Side-chain swaps in a nanobody against a TetR family regulator

The target is a bacterial transcriptional regulator of the TetR family: MTTARRSDATRAAILEAARERFATDGYERATIRAIARDAGIDPSMVMRYYGNKEGLFAAASEIEVDLPELGGLPAQHIGAVLVGHFLERWERDDVLTGMLRVAVTNEAGAERMREIFAAQLGPVTRGVCPDPAEAPQRAALVASQILGMALSRYVLRFPPAVEMTPEEIVAWLSPTVQRYLTAETP

The starting binder is a nanobody, numbered sequentially along its chain: DVQLVESGGGLVQAGGSLGLSCAASGTIPRILIMGWYRQAPGKQREMVATSVYGYLTIYADSAKGRFTISRDNAKNTVYLQMNSLKPEDTAVYYCNYYELRPSGSLSDYWGQGTQVTVSS

The predicted pose of the binder on its target:
Amino acid sequence: MTTARRSDATRAAILEAARERFATDGYERATIRAIARDAGIDPSMVMRYYGNKEGLFAAASEIEVDLPELGGLPAQHIGAVLVGHFLERWERDDVLTGMLRVAVTNEAGAERMREIFAAQLGPVTRGVCPDPAEAPQRAALVASQILGMALSRYVLRFPPAVEMTPEEIVAWLSPTVQRYLTAETP
Amino acid sequence: DVQLVESGGGLVQAGGSLGLSCAASGTIPRILIMGWYRQAPGKQREMVATSVYGYLTIYADSAKGRFTISRDNAKNTVYLQMNSLKPEDTAVYYCNYYELRPSGSLSDYWGQGTQVTVSS
């Protein structure tokens, strides 16, 4: 096999070892040295490919949000489904919270978050907004509400944000998200 | 095939109450939305009340304050309590579920309908 194919196998082995170590030890306890040892690779190679632990985490993390295809729903439900679905995803495990922490300081993490939100919000926003030319801006505003809720509740842990039930969060955020999606004017 | 079956319809005098329920004939694995629609003769079917994700309820203006939707997720059952009924509430009432399929698509299910008649 060529050097390029050996390099691909090396990266795959590193990512697999990283996923196992992050799952077993958690983000804080996992180390590049331990991951490299598990993969049979020099730690310098891991650093060359991924930069640091944050970059490795961003590359190794498998994040599925997978919004439903919403085209068959009555339009007035879409805000609630979006908020509910993202909240459900954030509650499933701590992977998306970990990515949010990484994204604020690491460019690879920021790129992954941009990809996730563009893939999830782009299609639904284009499908429901009054002017398709505004869809990118409307989707960004929707993302800002979802990310702001997540930052407040899961990262910064503001007591009122932590203490709200999922039902209360959906009830308060859904009308705001709905407005960004479907309002004719600002 | 899974079918939704409404029950609880009938004839009632104005000012009275009725409770509707809807049951599925089989298993629907993941239901995001449960709701009630109605259709009066010569009119289009209209939403009456929906329960979204179990977190949010939405009512038509004509139903607010008089009707209450509830759901039992363990039984995949939705209810509609209708109070202070008026002759204009006379319609066939349908339950409706939206299922999230593993593919990511949404499938809707509709009941056959139950007649509600409100006499003056």
């Amino acid at each position: 096999m060529t050097t390029a194919r050996r390099s691909d196998a090396t990266r795959a082995a590193i990512l697999e070892a990283a996923r196992e170590r992050f799952a077993t030890d958690g983000y804080e306890r996992a180390t590049i040295r331990a991951i490299a040892r598990d993969a049979g690779i020099d730690p310098s190679m891991v650093m060359r490919y991924y930069g640091n632990k944050e970059g490795l985490f961003a590359a190794a993390s498998e994040i599925e949000v997978d919004l439903p295809e919403l085209g068959g729903l009555p339009a007035q439900h879409i805000g609630a489904v979006l908020v509910g679905h993202f909240l459900e995803r954030w509650e499933r495990d701590d992977v998306l919270t970990g990515m949010l922490r990484v994204a604020v300081t690491n460019e690879a993490g920021a790129e992954r978050m941009r990809e996730i939100f563009a893939a999830q919000l782009g299609p639904v926003t284009r499908g429901v907004c009054p002017d398709p030319a505004e869809a990118p801006q409307r989707a960004a505003l929707v993302a800002s509400q979802i990310l702001g809720m997540a930052l407040s509740r899961y990262v910064l842990r503001f007591p009122p944000a932590v203490e709200m039930t999922p039902e209360e969060i959906v009830a308060w955020l859904s009308p705001t998200v709905q407005r960004y999606l479907t309002a004719e004017t600002p | 095939d899974v079918q939704l079956v409404e029950s609880g319809g009938g004839l009632v005098q104005a000012g009275g109450s009725l409770g509707l329920s809807c049951a599925a004939s089989g298993t629907i694995p993941r239901i995001l939305i449960m709701g009630w629609y109605r259709q009066a003769p010569g009119k289009q079917r209209e939403m009456v009340a929906t329960s979204v994700y179990g977190y949010l309820t939405i009512y038509a203006d004509s139903a607010k304050g008089r009707f209450t939707i509830s759901r039992d997720n363990a039984k995949n059952t939705v209810y509609l309590q209708m109070n202070s009924l008026k002759p204009e509430d006379t319609a066939v009432y349908y339950c409706n579920y939206y299922e999230l399929r593993p593919s990511g698509s949404l499938s809707d299910y509709w009941g056959q309908g139950t007649q509600v008649t409100v006499s003056s």

All structures and binding effects described here are calculated, not measured.

What happens with L106S, when the binder's Leu106 in CDR3 rests against the target's Pro68 and Leu73? The result is a predicted loss, so the starting design remains the template, the design on which the next variant is built. The variant cannot be placed reliably on the target. Serine is probably too small and polar to cover this nonpolar patch.

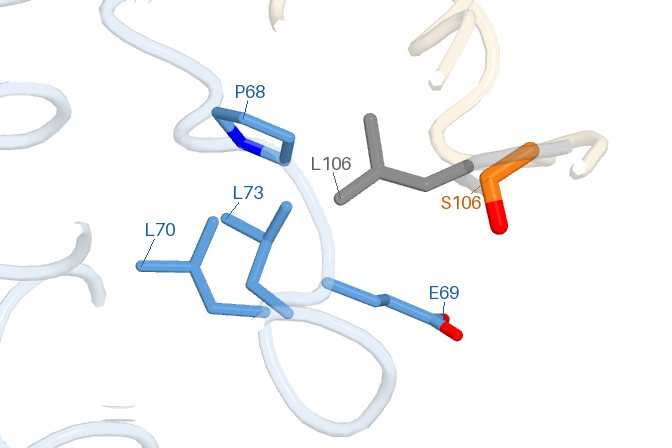
L106S is laid onto the earlier design's pose, with the old side chain gray, the new one orange and target residues, including Pro68 and Leu73, blue. Dashes in these pictures mark polar contacts in a single prediction; only those that persist from model to model count as bonds in the text.

The binder's Tyr53 in CDR2 touches the target's Val81, Gly84 and His85, hydrogen bonding to the histidine, while Leu100 in CDR3 meets target Pro68. How does Y53N+L100Q fare? It is predicted to improve binding and becomes the template. Asn53 and Gln100 retain the contacts with Gly84 and Pro68, and hydrogen bond to the target backbone at Val81 and Asp66, respectively. Binder residues Leu32, Ile33 and Leu106 also gain contacts. Amides may suit these accessible backbone groups, though neither swap can be credited alone.

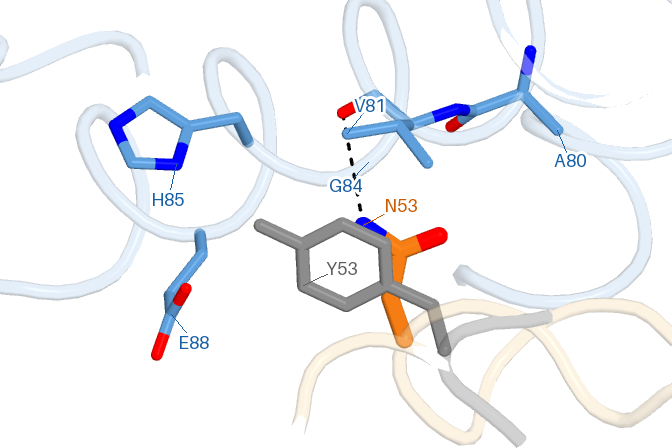
Y53N is shown beside target residues Val81, Gly84 and His85.

What about L56I+Y98N, where Leu56 in CDR2 lies against the target's Val170 and Ala171, and Tyr98 in CDR3 against its Leu73 and Pro74? The calculation strongly disfavors the pair, and the template stays. No dependable binding geometry emerges. Losing the aromatic ring is a plausible cause, but isoleucine's different branching could also matter.

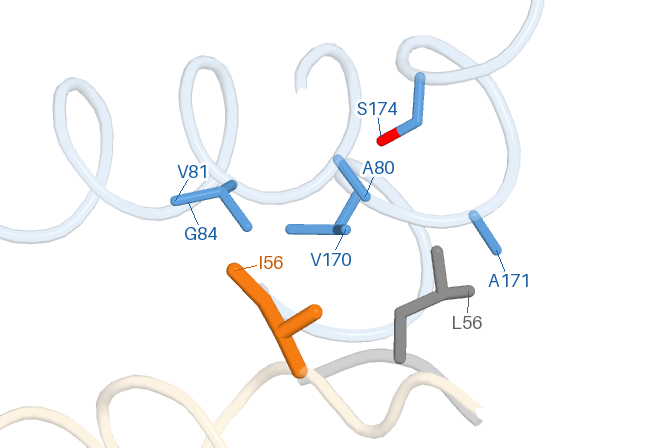
L56I is shown with target residues including Val170 and Ala171.

Gly104 in CDR3 shares a backbone-to-backbone hydrogen bond with the target's Glu69. What does adding a side chain through G104N do? The predicted effect is positive, and the swap is carried forward. Asn104 keeps the backbone bond and also reaches target Asp66. The gain likely comes from extending the contact surface while preserving the existing link.

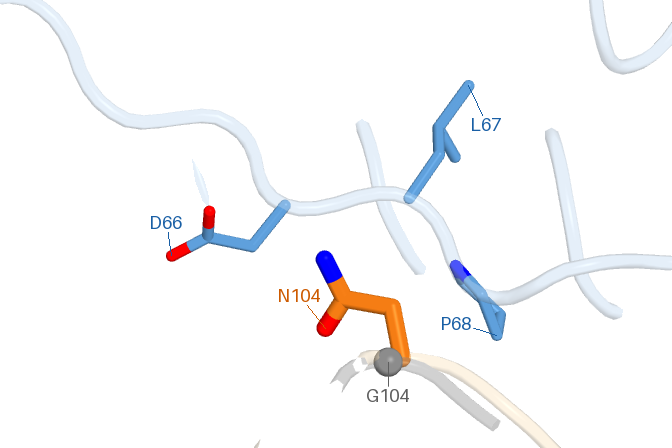
G104N is shown near the target's Asp66, Leu67 and Pro68.

Next door, the binder's Ser105 only grazes target Glu69. Does S105G make a difference? It is predicted to impair binding, so serine stays. Gly105 has no persistent contact with the target, and the contacts alone do not explain the loss. One possibility is that glycine makes CDR3 more flexible and harder to hold in its bound shape.

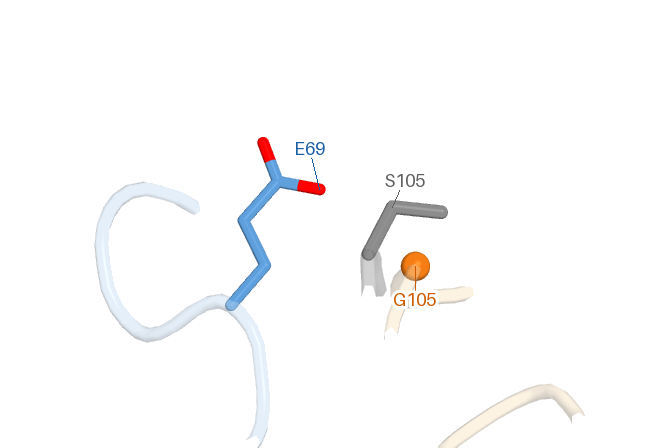
S105G is shown with the target's Glu69.

Leu32 in CDR1 contacts target Pro68, and Ile58 in CDR2 contacts target His77. Where does L32I+I58D lead? It gives a predicted gain, and both swaps enter the template. Ile32 lightly brushes the target's Pro68, Leu73 and Val81, while Asp58 stays against His77. Elsewhere, binder Tyr55 gains target Leu87, but Leu56 and Leu106 lose the target's Val170 and Glu69, respectively. Aspartate may be a better polar neighbor for histidine, yet these mixed changes offer no clear explanation.

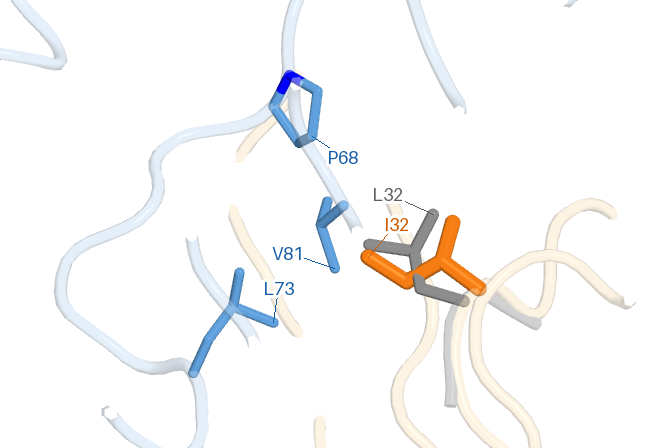
L32I is shown among the target's Pro68, Leu73 and Val81.

Tyr55 in CDR2 now spans the target's Gly84, Leu87, Glu88, Pro166, Glu167 and Val170, and binder Tyr98 still covers target Leu73 and Pro74. What follows from Y55F+Y98G? A large predicted loss follows, and both tyrosines stay. The variant's position on the target is uncertain. Removing the entire side chain at 98 seems more disruptive than removing a hydroxyl at 55, although the effects are not separated.

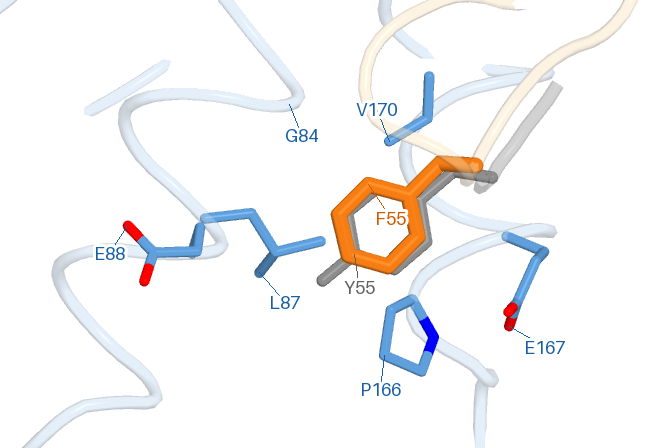
Y55F is shown with target residues including Leu87, Glu88, Pro166 and Val170.

In CDR2, Thr50 hydrogen bonds to target His77, and Val52 nestles against the target's His77, Ala80 and Val81. How does this helical surface receive T50Y+V52S? The predicted effect is strongly negative, leaving the template unchanged. Tyr50 touches His77 without the hydrogen bond, Ser52 hardly reaches Ala80 and Val81, and binder Asp58 loses its contact with His77. The pair probably sacrifices both a well-placed polar bond and a snug nonpolar fit.

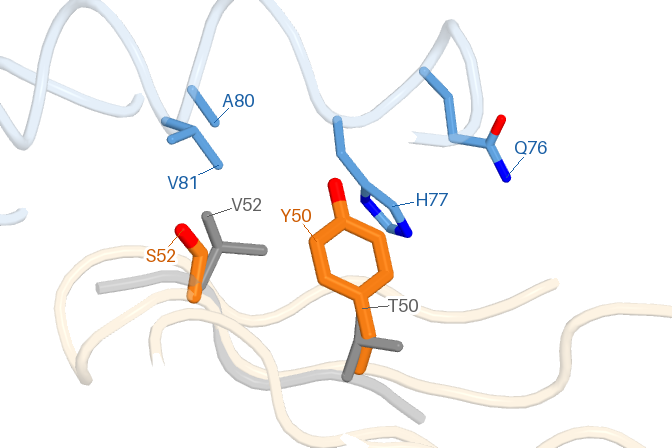
T50Y+V52S is shown against the target's Gln76, His77, Ala80 and Val81.

And V52L+N104E? Binder Val52 occupies that same helical patch, while Asn104 touches the target's Asp66 and Leu67 and bonds to its Glu69 backbone. This variant is predicted to impair binding severely and is set aside. It yields no trustworthy arrangement of the complex. Leucine may crowd the helix, and glutamate may be repelled by Asp66; either or both could be responsible.

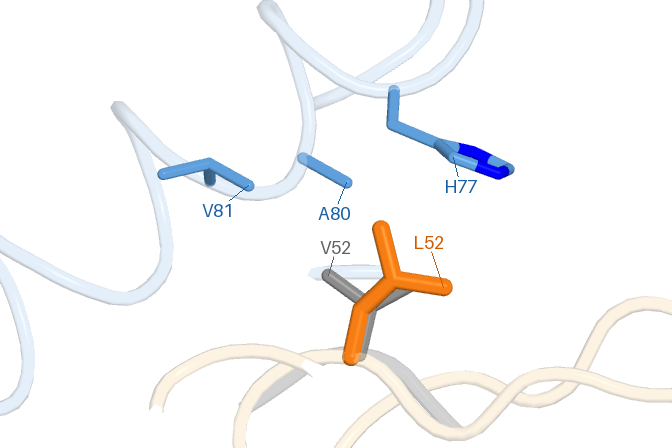
V52L is shown beside the target's His77, Ala80 and Val81.

What does Y55R+Y98L do, given binder Tyr55's broad footprint around target Leu87 and Val170, and Tyr98's seat on target Leu73 and Pro74? It is disfavored by the calculation, and the template holds. Arg55 retains only the target's Pro166 and Val170, and Leu98 merely skims its patch. Contacts shift elsewhere, including a new hydrogen bond from binder Gln100 to target His85, but these apparently cannot replace the surface that the rings cover.

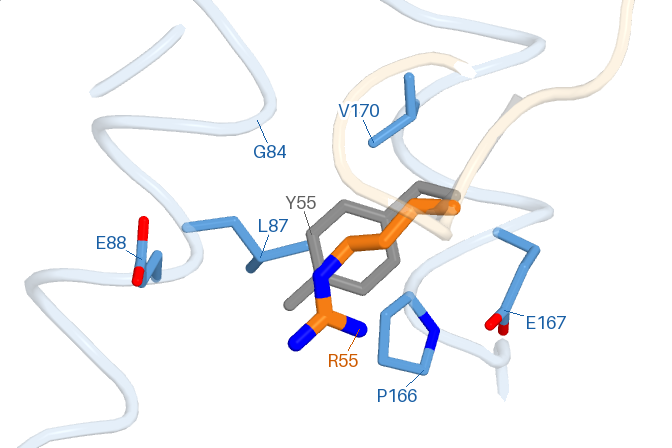
Y55R is shown with target residues including Glu88, Pro166, Glu167 and Val170.

Binder Asn104 sits by the target's Leu67 and acidic Asp66, with its backbone bonded to Glu69. What comes of the positive charge in N104K? The outcome is a predicted loss, so asparagine remains. Lys104 forms a salt bridge with Asp66 and keeps the backbone bond, but no longer touches Leu67. Perhaps the charge pair does not repay that lost contact and the cost of ordering a long side chain.

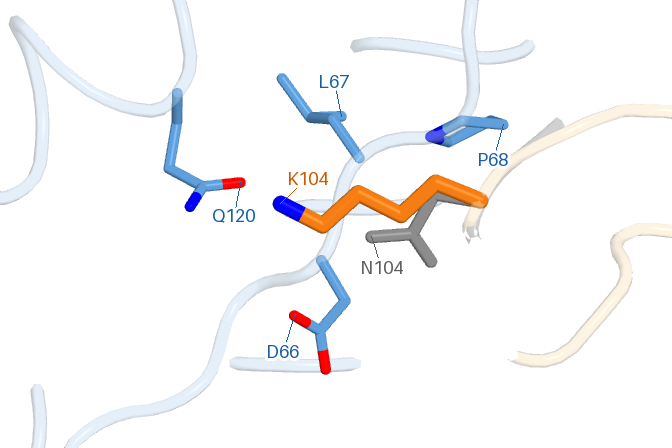
N104K is shown near the target's Asp66, Leu67 and Pro68.

In CDR3, Tyr98 lies on target Leu73 and Pro74, and Leu106 now lies on target Gly72 and Leu73. How does Y98F+L106A compare with the template? The predicted loss is large, and neither swap is kept. The calculation cannot settle on a placement. Shortening residue 106 may uncover Leu73, consistent with L106S, but a role for the tyrosine hydroxyl cannot be excluded.

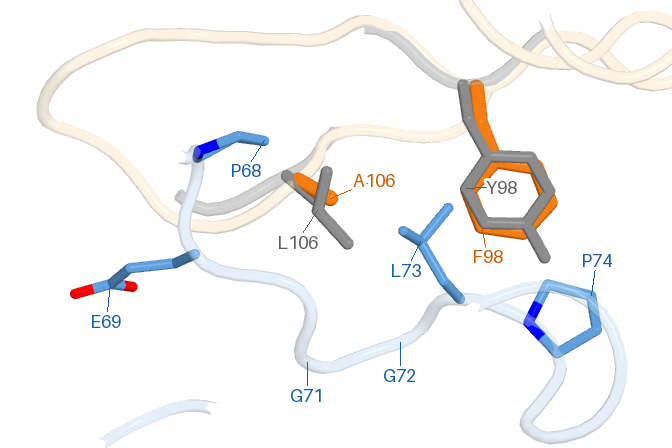
Y98F+L106A is shown along the target loop containing Gly72, Leu73 and Pro74.

Ile33 in CDR1 touches the target's His77 and Val81, near binder Tyr98 on target Leu73 and Pro74. What if the aromatic ring changes position, as in I33F+Y98V? The calculation strongly disfavors this, and the template stands. Phe33 reaches Leu73, Pro74 and His77 but loses Val81, while Val98 holds only Leu73. Among other shifts, binder Asp58 gains a hydrogen bond to His77 and Tyr55 loses target Leu87. A ring at 33 seems unable to stand in for one at 98.

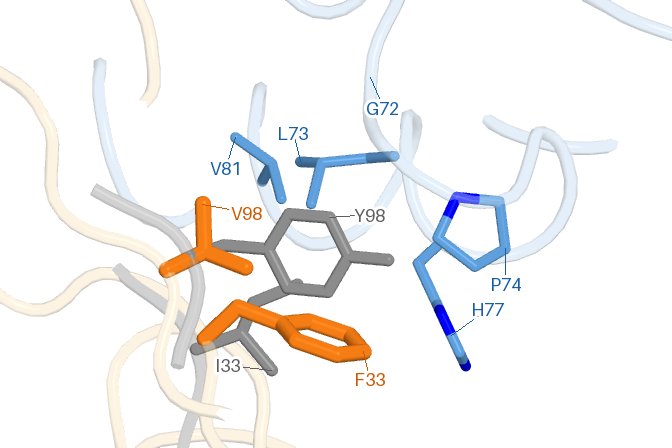
I33F+Y98V is shown with the target's Leu73, Pro74, His77 and Val81.

In the template, Asn53 contacts target Gly84, and Leu106 contacts target Gly72 and Leu73. What is the effect of N53E+L106I? Predicted binding is essentially unchanged, and the template is retained. Glu53 hydrogen bonds to target His85, as does binder Gln100, while Ile106 keeps leucine's partners and adds target Pro68. Both swaps may be tolerated, or their effects may cancel.

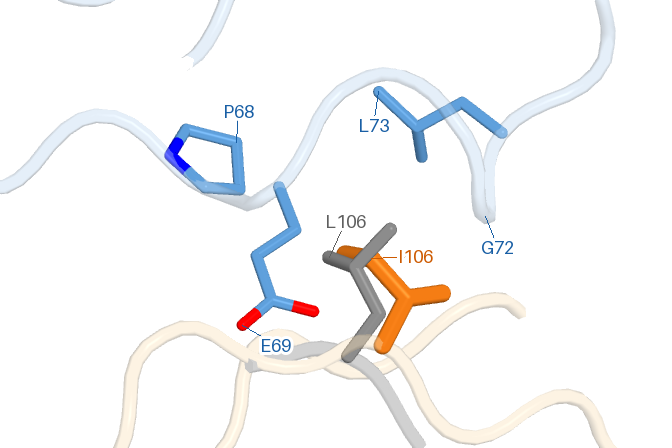
L106I is shown beside the target's Pro68, Gly72 and Leu73.

How does L106F do, replacing the binder's leucine on target Gly72 and Leu73 with a ring? Its predicted effect is strongly negative, so leucine stays. Phe106 spreads over the target's Pro68, Glu69, Leu70 and Leu73, and binder Ile32 and Asn104 gain contacts. However, binder Ile33 and Val52 both lose target Val81, and Tyr55 loses target Leu87. The bulky ring may gain its local contacts by shifting the binder away from the helix.

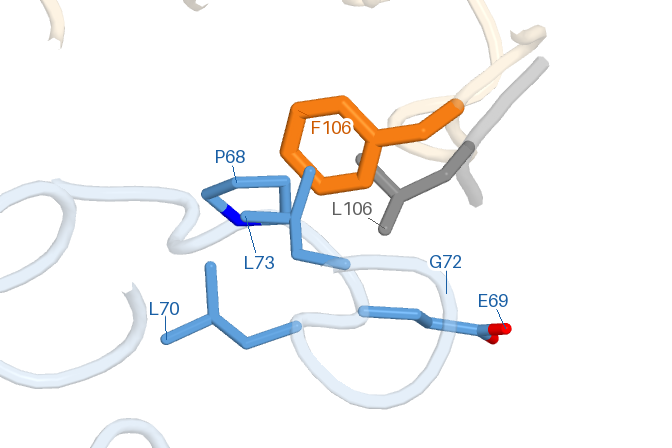
L106F is shown with the target's Pro68, Glu69, Leu70 and Leu73.

The best design overall carries L32I+Y53N+I58D+L100Q+G104N, with a large predicted gain over the start and a confidently modelled interface: DVQLVESGGGLVQAGGSLGLSCAASGTIPRIIIMGWYRQAPGKQREMVATSVNGYLTDYADSAKGRFTISRDNAKNTVYLQMNSLKPEDTAVYYCNYYEQRPSNSLSDYWGQGTQVTVSS

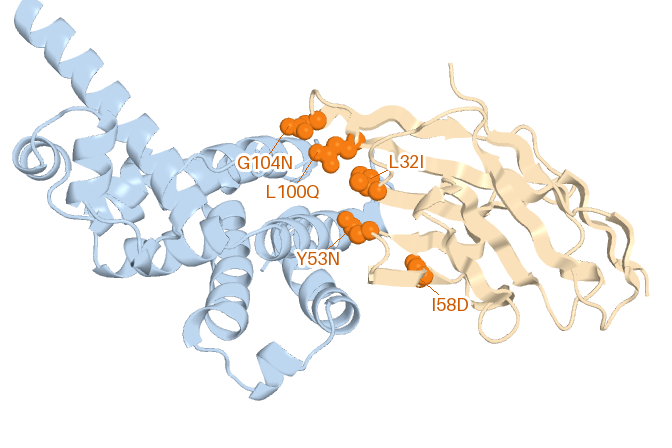
The whole final complex is shown with the target pale blue, the binder pale orange and the side chains that differ from the start as orange spheres.

What, then, does this target want from a binder? Against its helices, the predictions favor compact nonpolar side chains at binder Ile33 and Val52, a hydrogen bond from Thr50 to target His77, the broad ring of Tyr55, and Leu56 beside target Ala171. On the target loop around Leu73, they favor the binder's Tyr98 and a medium aliphatic side chain at 106. Every variant replacing Tyr98 is disfavored, though each also carries another swap.

Around this core, the predictions favor neutral amides at binder positions 53, 100 and 104, together with Ile32 and Asp58; of these, only Asn104 has a gain shown in isolation. They argue against serine or phenylalanine at 106, glycine at 105, lysine at 104, and the pairs that replace Val52 or Tyr55. An added salt bridge or a wider local contact is no guarantee of better predicted binding when existing contacts are lost along the way.